A tryptophan in a loop marks this binding site on a DUF2442 domain-containing protein from Pedobacter, alongside acidic loops and strands bearing hydrophobic side chains. The binder is a nanobody, numbered sequentially along its chain. All structures and outcomes here are computed predictions, untested by experiment.

Target: MGKIEEPWEPFDIQVLIEGKWERLLVIPDREEPKYELFDQQTSVGLVWPEKTAQGKVWCAEGLIAKALVDQAGEQIDQYYLNKPE

Starting nanobody: QVQLVESGGGVVQTGDSLMLSCTVSGHIFDSYNAGWFRQTPRKQREFVAAIIWDYDIQIYGNSVKGRFTVSRDNAKNMVYLRMNSLKPEDTAVYFCAVGNPNHRLLTRADRYIYWGQGTQVTVSS

Co-folded model of the target and the binder:
Amino acid sequence: MGKIEEPWEPFDIQVLIEGKWERLLVIPDREEPKYELFDQQTSVGLVWPEKTAQGKVWCAEGLIAKALVDQAGEQIDQYYLNKPE
Amino acid sequence: QVQLVESGGGVVQTGDSLMLSCTVSGHIFDSYNAGWFRQTPRKQREFVAAIIWDYDIQIYGNSVKGRFTVSRDNAKNMVYLRMNSLKPEDTAVYFCAVGNPNHRLLTRADRYIYWGQGTQVTVSS
Repeated sequence: MGKIEEPWEPFDIQVLIEGKWERLLVIPDREEPKYELFDQQTSVGLVWPEKTAQGKVWCAEGLIAKALVDQAGEQIDQYYLNKPE
Repeated sequence: QVQLVESGGGVVQTGDSLMLSCTVSGHIFDSYNAGWFRQTPRKQREFVAAIIWDYDIQIYGNSVKGRFTVSRDNAKNMVYLRMNSLKPEDTAVYFCAVGNPNHRLLTRADRYIYWGQGTQVTVSS
């Protein structure tokens, strides 16, 4: 029997790195809107959204390229927009 | 009272394997995330590996990628770290830690509630 998915269940996203699509595992925190990213089970970094005067931006902890942060953020947003309900 | 006790540390040669164990005892959550961290005198504490309880997902720090394996035995309340292809750079005090399954920033030490005293691993050339 499958579990009903919770809003913080781990999920995969696809990002384009150096011309190749890579699958990253996303592990959401349950207390803060922060997301740990993993490539083949190896830590890549931590990303989270923030509101600014110019709108929503995605922030990161660690040495993650800005383009990767922005892609991951967009894919995380799309994941939740595409979930039923 | 929750206690974590690491064992299995020691002195080994470059290329050797070693398995660390962590016994978790006392009153703890029915489920918990478990992690391994390591500390050297010259560097800050480094994330090594973690296992998330409710999805049985294992994750690793970049420096141990492909060489270390974290696992657990829930019946015995034990967490393991198998370390293969050891290098001198792996020399450190290794700590196990456990945290509430709701505190999922798994690579961050401040999200772990209970800690062991650590076990020394020394890798000679």

The starting nanobody, our initial working design, meets the target through CDR2, CDR3 and nearby framework. Substitutions always name binder residues.

What does Y55->M/R108->L do, given that Y55 in CDR2 rests on target E9 and P10, and R108 in CDR3 lies near the like-charged target K34? The design scores below the start. No reliable pose emerges, though losing the ring against proline may matter.

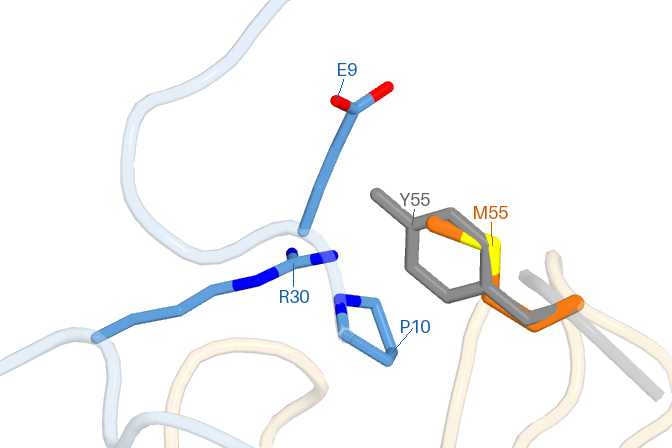
Y55->M near target E9, P10 and R30, with the old side chain gray, the new one orange and target residues blue. Dashes in these pictures mark polar contacts in a single prediction; the text counts only contacts that most of the models share.

How about I52->V/T107->E/R108->L/R111->K, where I52 touches target I27, T107 hydrogen-bonds to target E36, and R111 pairs with target D29 and E32? Predicted affinity falls sharply. The pose is uncertain, but a glutamate beside target E36 could be repelled.

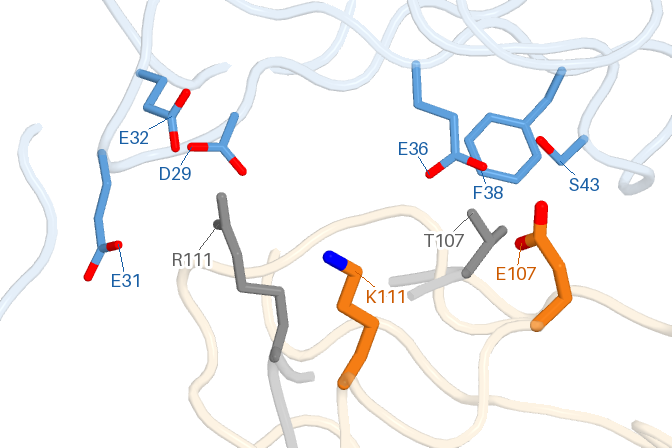
T107->E and R111->K near target D29, E32, E36 and F38.

I59 lies against target F38, and L105 against target D29, K34 and E36. Does I59->M/L105->F suit them? The calculation strongly disfavors it. Both side chains stay hydrophobic, so shape may matter, though no dependable pose shows how.

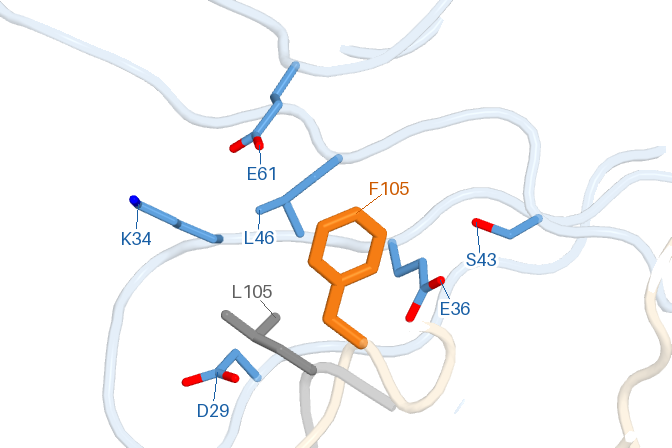
L105->F near target D29, K34, E36 and L46.

What follows from D54->L/Y55->G/R104->E/L106->R? D54 forms a salt bridge with target R30, L106 touches target I27, and R104 hydrogen-bonds to the backbone of target W8 and P28. The design scores far below the start, with no trustworthy pose. Glutamate cannot donate arginine's hydrogen bonds, one plausible cost among several.

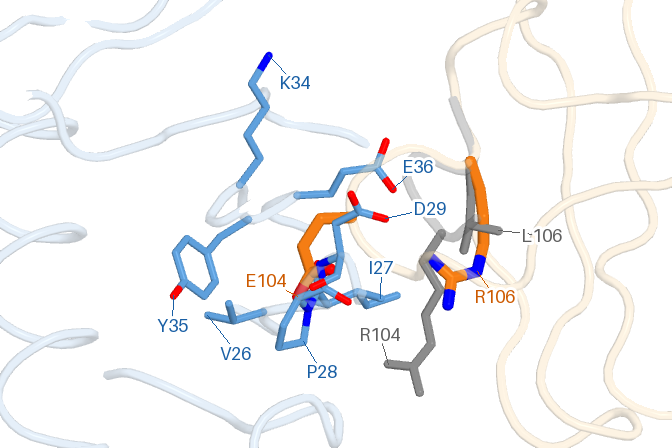
R104->E and L106->R laid onto the earlier pose, near target I27, P28, D29 and E36.

And I52->L/D54->W/Y55->R/L105->S, which alters the contacts with target I27, R30, P10 and E36? Predicted affinity falls. The binder cannot be placed reliably, but serine probably offers less packing surface than L105 did.

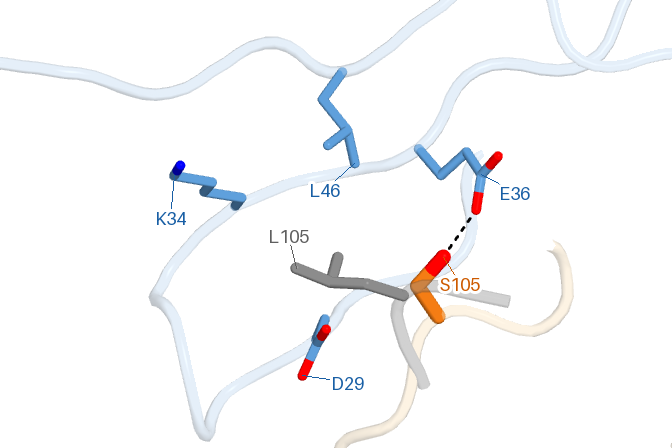
L105->S near target D29, K34, E36 and L46.

Q58 makes a backbone hydrogen bond with target Q41, and H103 bonds to target E31. What if they change with two arginines, in Q58->L/H103->N/R104->T/R111->I? This is disfavored, and the pose is unresolved. Removing positive charge beside an acidic loop may contribute.

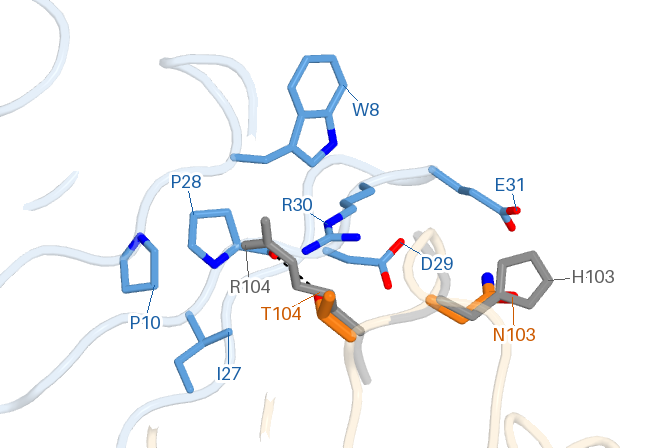
R104->T and H103->N near target W8, P28, D29 and E31.

How does D54->E/H103->K fare, at the residues facing target R30 and E31? It scores far above the start and becomes the working design. K103 forms a salt bridge with target E31, while E54 has no steady contact and R104 and L106 each lose a backbone hydrogen bond. Lysine, more reliably charged than histidine, is the likely benefit, although it is not tested alone.

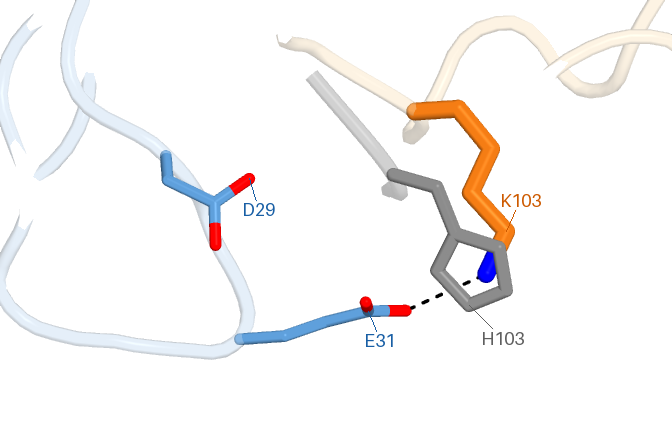
H103->K near target D29 and E31.

What comes of I52->N/D56->G/N102->S/R104->S? I52 and R104 both lie on target I27, N102 grazes target R30, and D56 has no steady partner. Predicted affinity drops steeply, leaving no credible pose. Serine is probably too short to reach the backbone that R104 holds.

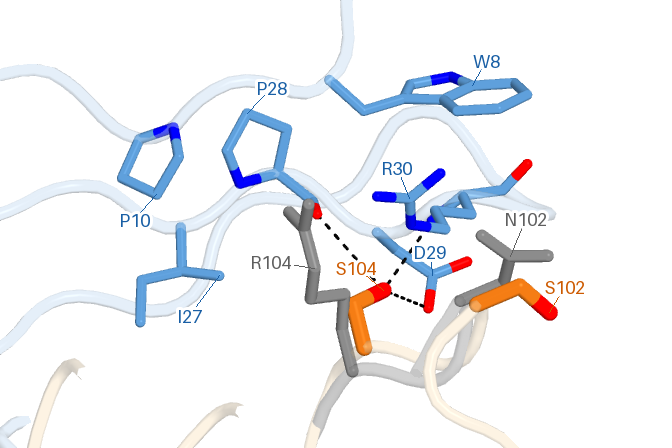
R104->S and N102->S near target W8, I27, P28 and R30.

In the working design, R108 pairs with target E61 and Q58 still bonds to target Q41. Where does Q58->P/R108->V land? It scores below the working design. P58 keeps the backbone bond, but V108 only brushes target E36. The lost salt bridge may outweigh the backbone bonds gained by Y60 and L106.

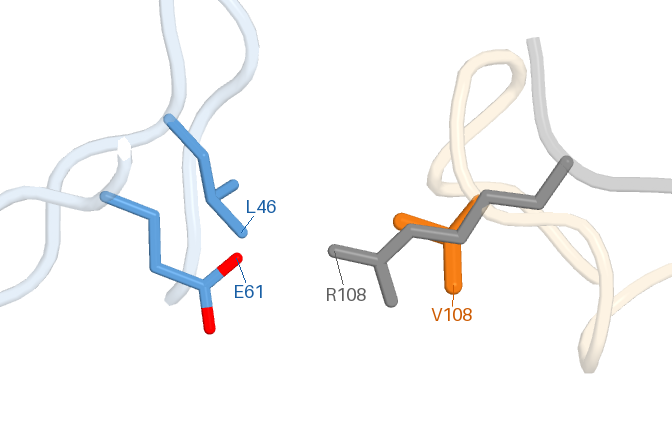
R108->V near target L46 and E61.

Consider E54->N/I57->Y/R104->L/L105->R: what happens when it replaces the unpaired E54, I57 on target P10 and L25, and R104 and L105 beside target D29? The calculation disfavors it heavily. No pose is convincing, but leucine's inability to make R104's side-chain hydrogen bonds is a possible cause.

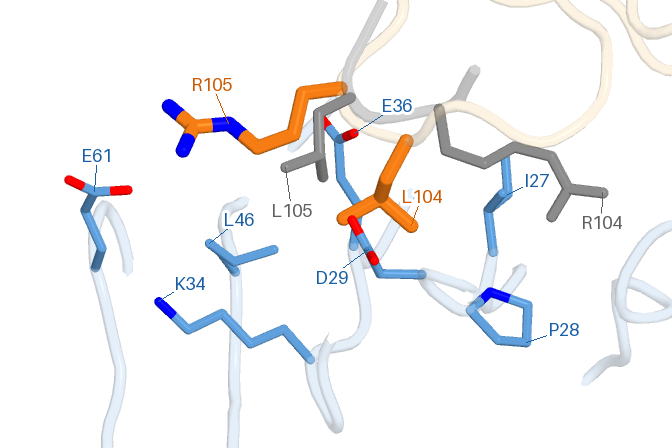
R104->L and L105->R near target I27, P28, D29 and E36.

What about I52->G/Q58->R/I59->M/R111->P, at residues touching target I27, Q41, F38 and, faintly, E31? Predicted affinity falls a long way. With the pose in doubt, disturbed hydrophobic packing and a proline constraining CDR3 are only candidate explanations.

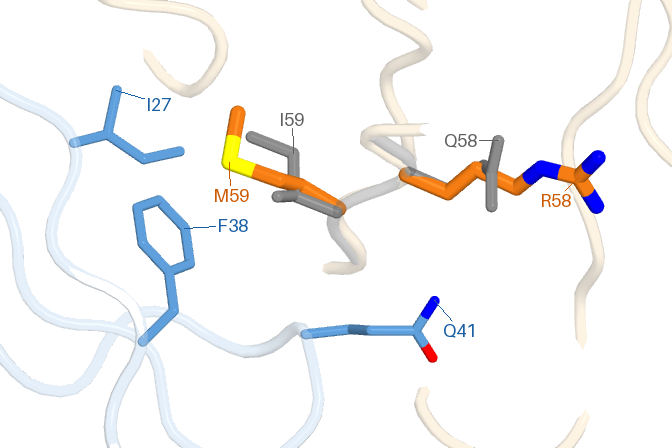
I59->M and Q58->R laid onto the earlier pose, near target I27, F38 and Q41.

How does the target receive I52->T/I57->L/Q58->F/R108->E, which replaces the partners of its I27, P10, Q41 and E61? The design scores about level, so the working design stays. The pose shifts: T52 and E108 make no steady contact, L57 lies on target L25, I27, F38 and Q41, and F58 pairs its backbone with target Q41 and S43. These gains may offset the losses.

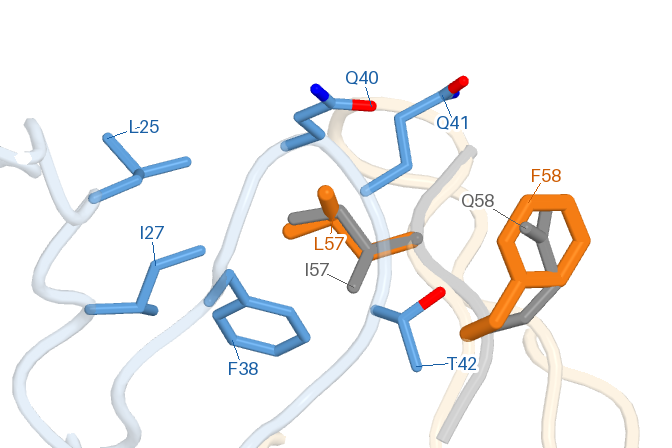
I57->L and Q58->F, with the old binder laid onto the new pose, near target L25, I27, F38 and Q41.

Y55 still covers target E9 and P10, and Q58 bonds to target Q41. What is the effect of Y55->F/Q58->P? The pair is disfavored. F55 keeps the same packing, while P58 hardly reaches target Q41. That weakened contact or the missing hydroxyl could be responsible.

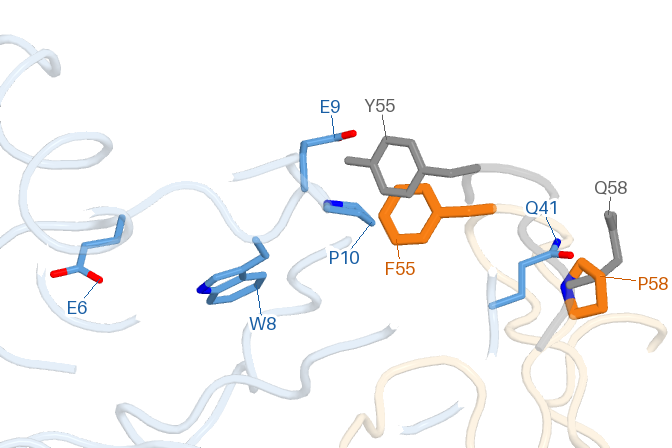
Y55->F and Q58->P near target E9, P10 and Q41.

Which way does I57->V/Q58->S/N102->Y/L106->M go, given I57 on target P10 and L25, Q58 at target Q41, and N102 and L106 skimming target R30 and E36? It scores far below the working design. Y102 settles on target R30, and S58 and M106 make backbone bonds, but V57 makes only glancing contact and R108 loses target E61. Those losses may contribute, though the contacts hardly explain so large a drop.

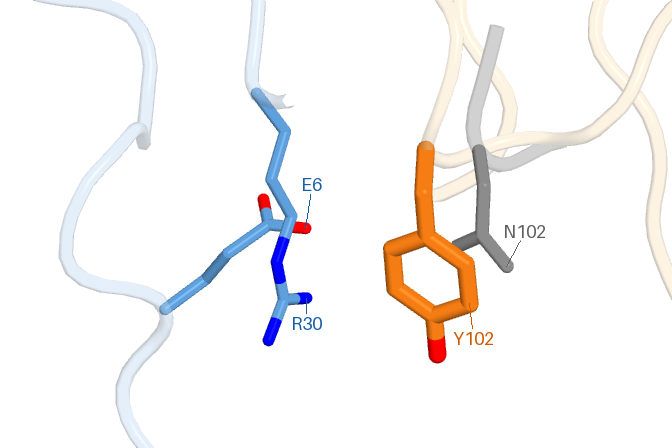
N102->Y near target E6 and R30.

What does I52->L/Q58->P/G99->Q/N102->S bring, where the old residues meet target I27, Q41, nothing steady and the edge of R30, respectively? Predicted affinity rises, and this becomes the working design. The new residues keep much the same contacts, while Y60 gains a backbone bond with target S43, and L106 regains target I27 and E36. The loops may be better seated, but no single substitution earns the credit: L52, P58 and S102 all appear in lower-scoring designs too.

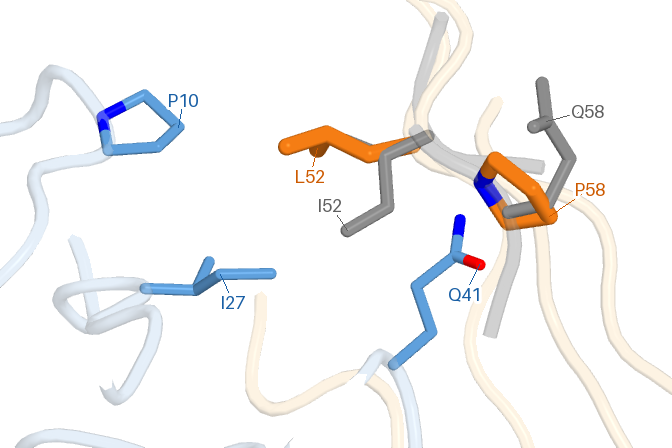
I52->L and Q58->P near target P10, I27 and Q41.

T107 bonds to target E36 and touches target F38, while R108 pairs with target E61. What is the result of T107->G/R108->G? The calculation strongly disfavors it. G107 retains only its backbone bond, G108 scarcely meets target E36, and P58 loses target Q41, although R111 gains a salt bridge with target E32. Adjacent glycines probably give up side-chain contacts and loosen the loop.

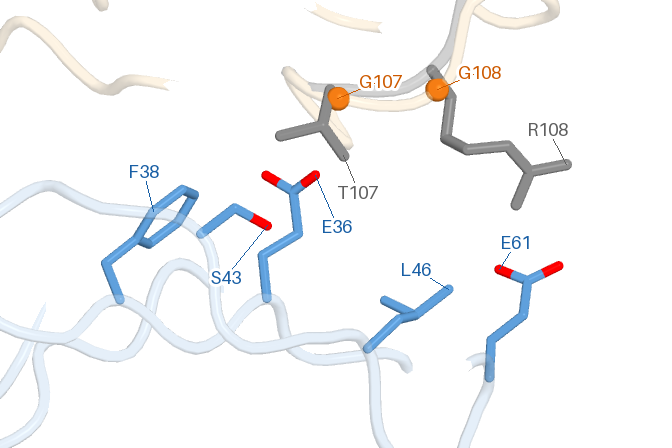
T107->G and R108->G near target E36, F38 and E61.

And what of P58->K/R104->K/L105->Q/L106->E, at residues contacting target Q41, the W8 and P28 backbone, L46 and I27? It scores far below the working design, without a reliable pose. Lysine keeps the charge but lacks arginine's branched hydrogen-bonding head, and polar replacements may suit the leucine positions poorly.

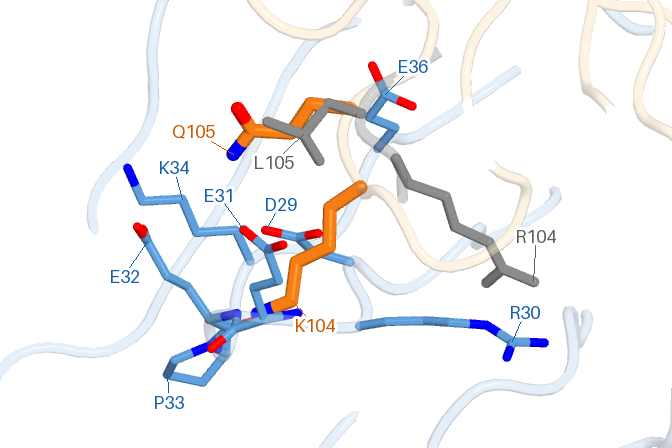
R104->K and L105->Q laid onto the earlier pose, near target D29, R30, K34 and E36.

The best design overall carries I52->L/D54->E/Q58->P/G99->Q/N102->S/H103->K. It scores far above the start, and its interface is confidently predicted, with E54 now forming a salt bridge to target R30.

Final nanobody: QVQLVESGGGVVQTGDSLMLSCTVSGHIFDSYNAGWFRQTPRKQREFVAAILWEYDIPIYGNSVKGRFTVSRDNAKNMVYLRMNSLKPEDTAVYFCAVQNPSKRLLTRADRYIYWGQGTQVTVSS

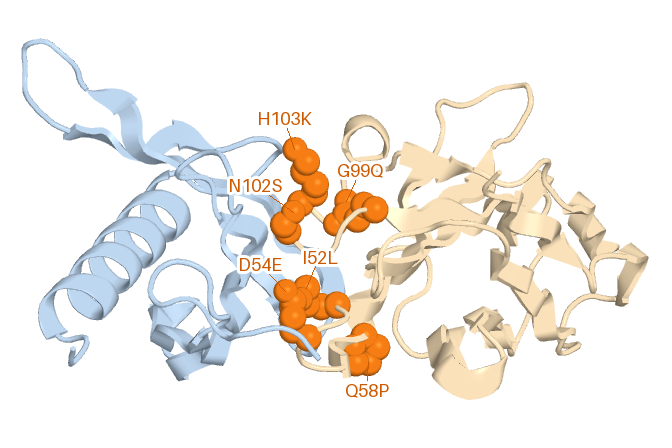
The final complex, with the target pale blue, the binder pale orange and side chains that differ from the start as orange spheres.

What, then, does this target want? The predictions favor positive side chains facing its acidic loops: binder K103 at target E31, R111 at target D29, and R108 at target E61, though a shifted pose does without that last pair. They favor arginine at binder position 104, hydrogen-bonding to the backbone of target W8 and P28. Every design replacing it scores lower, albeit always with other substitutions.

They also favor aliphatic side chains at binder positions 52, 57, 59, 105 and 106, covering target P10, I27, F38 and L46, with tyrosine at 55 against target P10 and threonine at 107 bonding to target E36. Binder positions 58 and 60 hold target Q41 and S43 through backbone bonds, and 58 accepts varied side chains. The changes to avoid, by these predictions, are replacing binder R104, L105 or Y55, putting charge at 106, and stripping 107 and 108 down to glycine.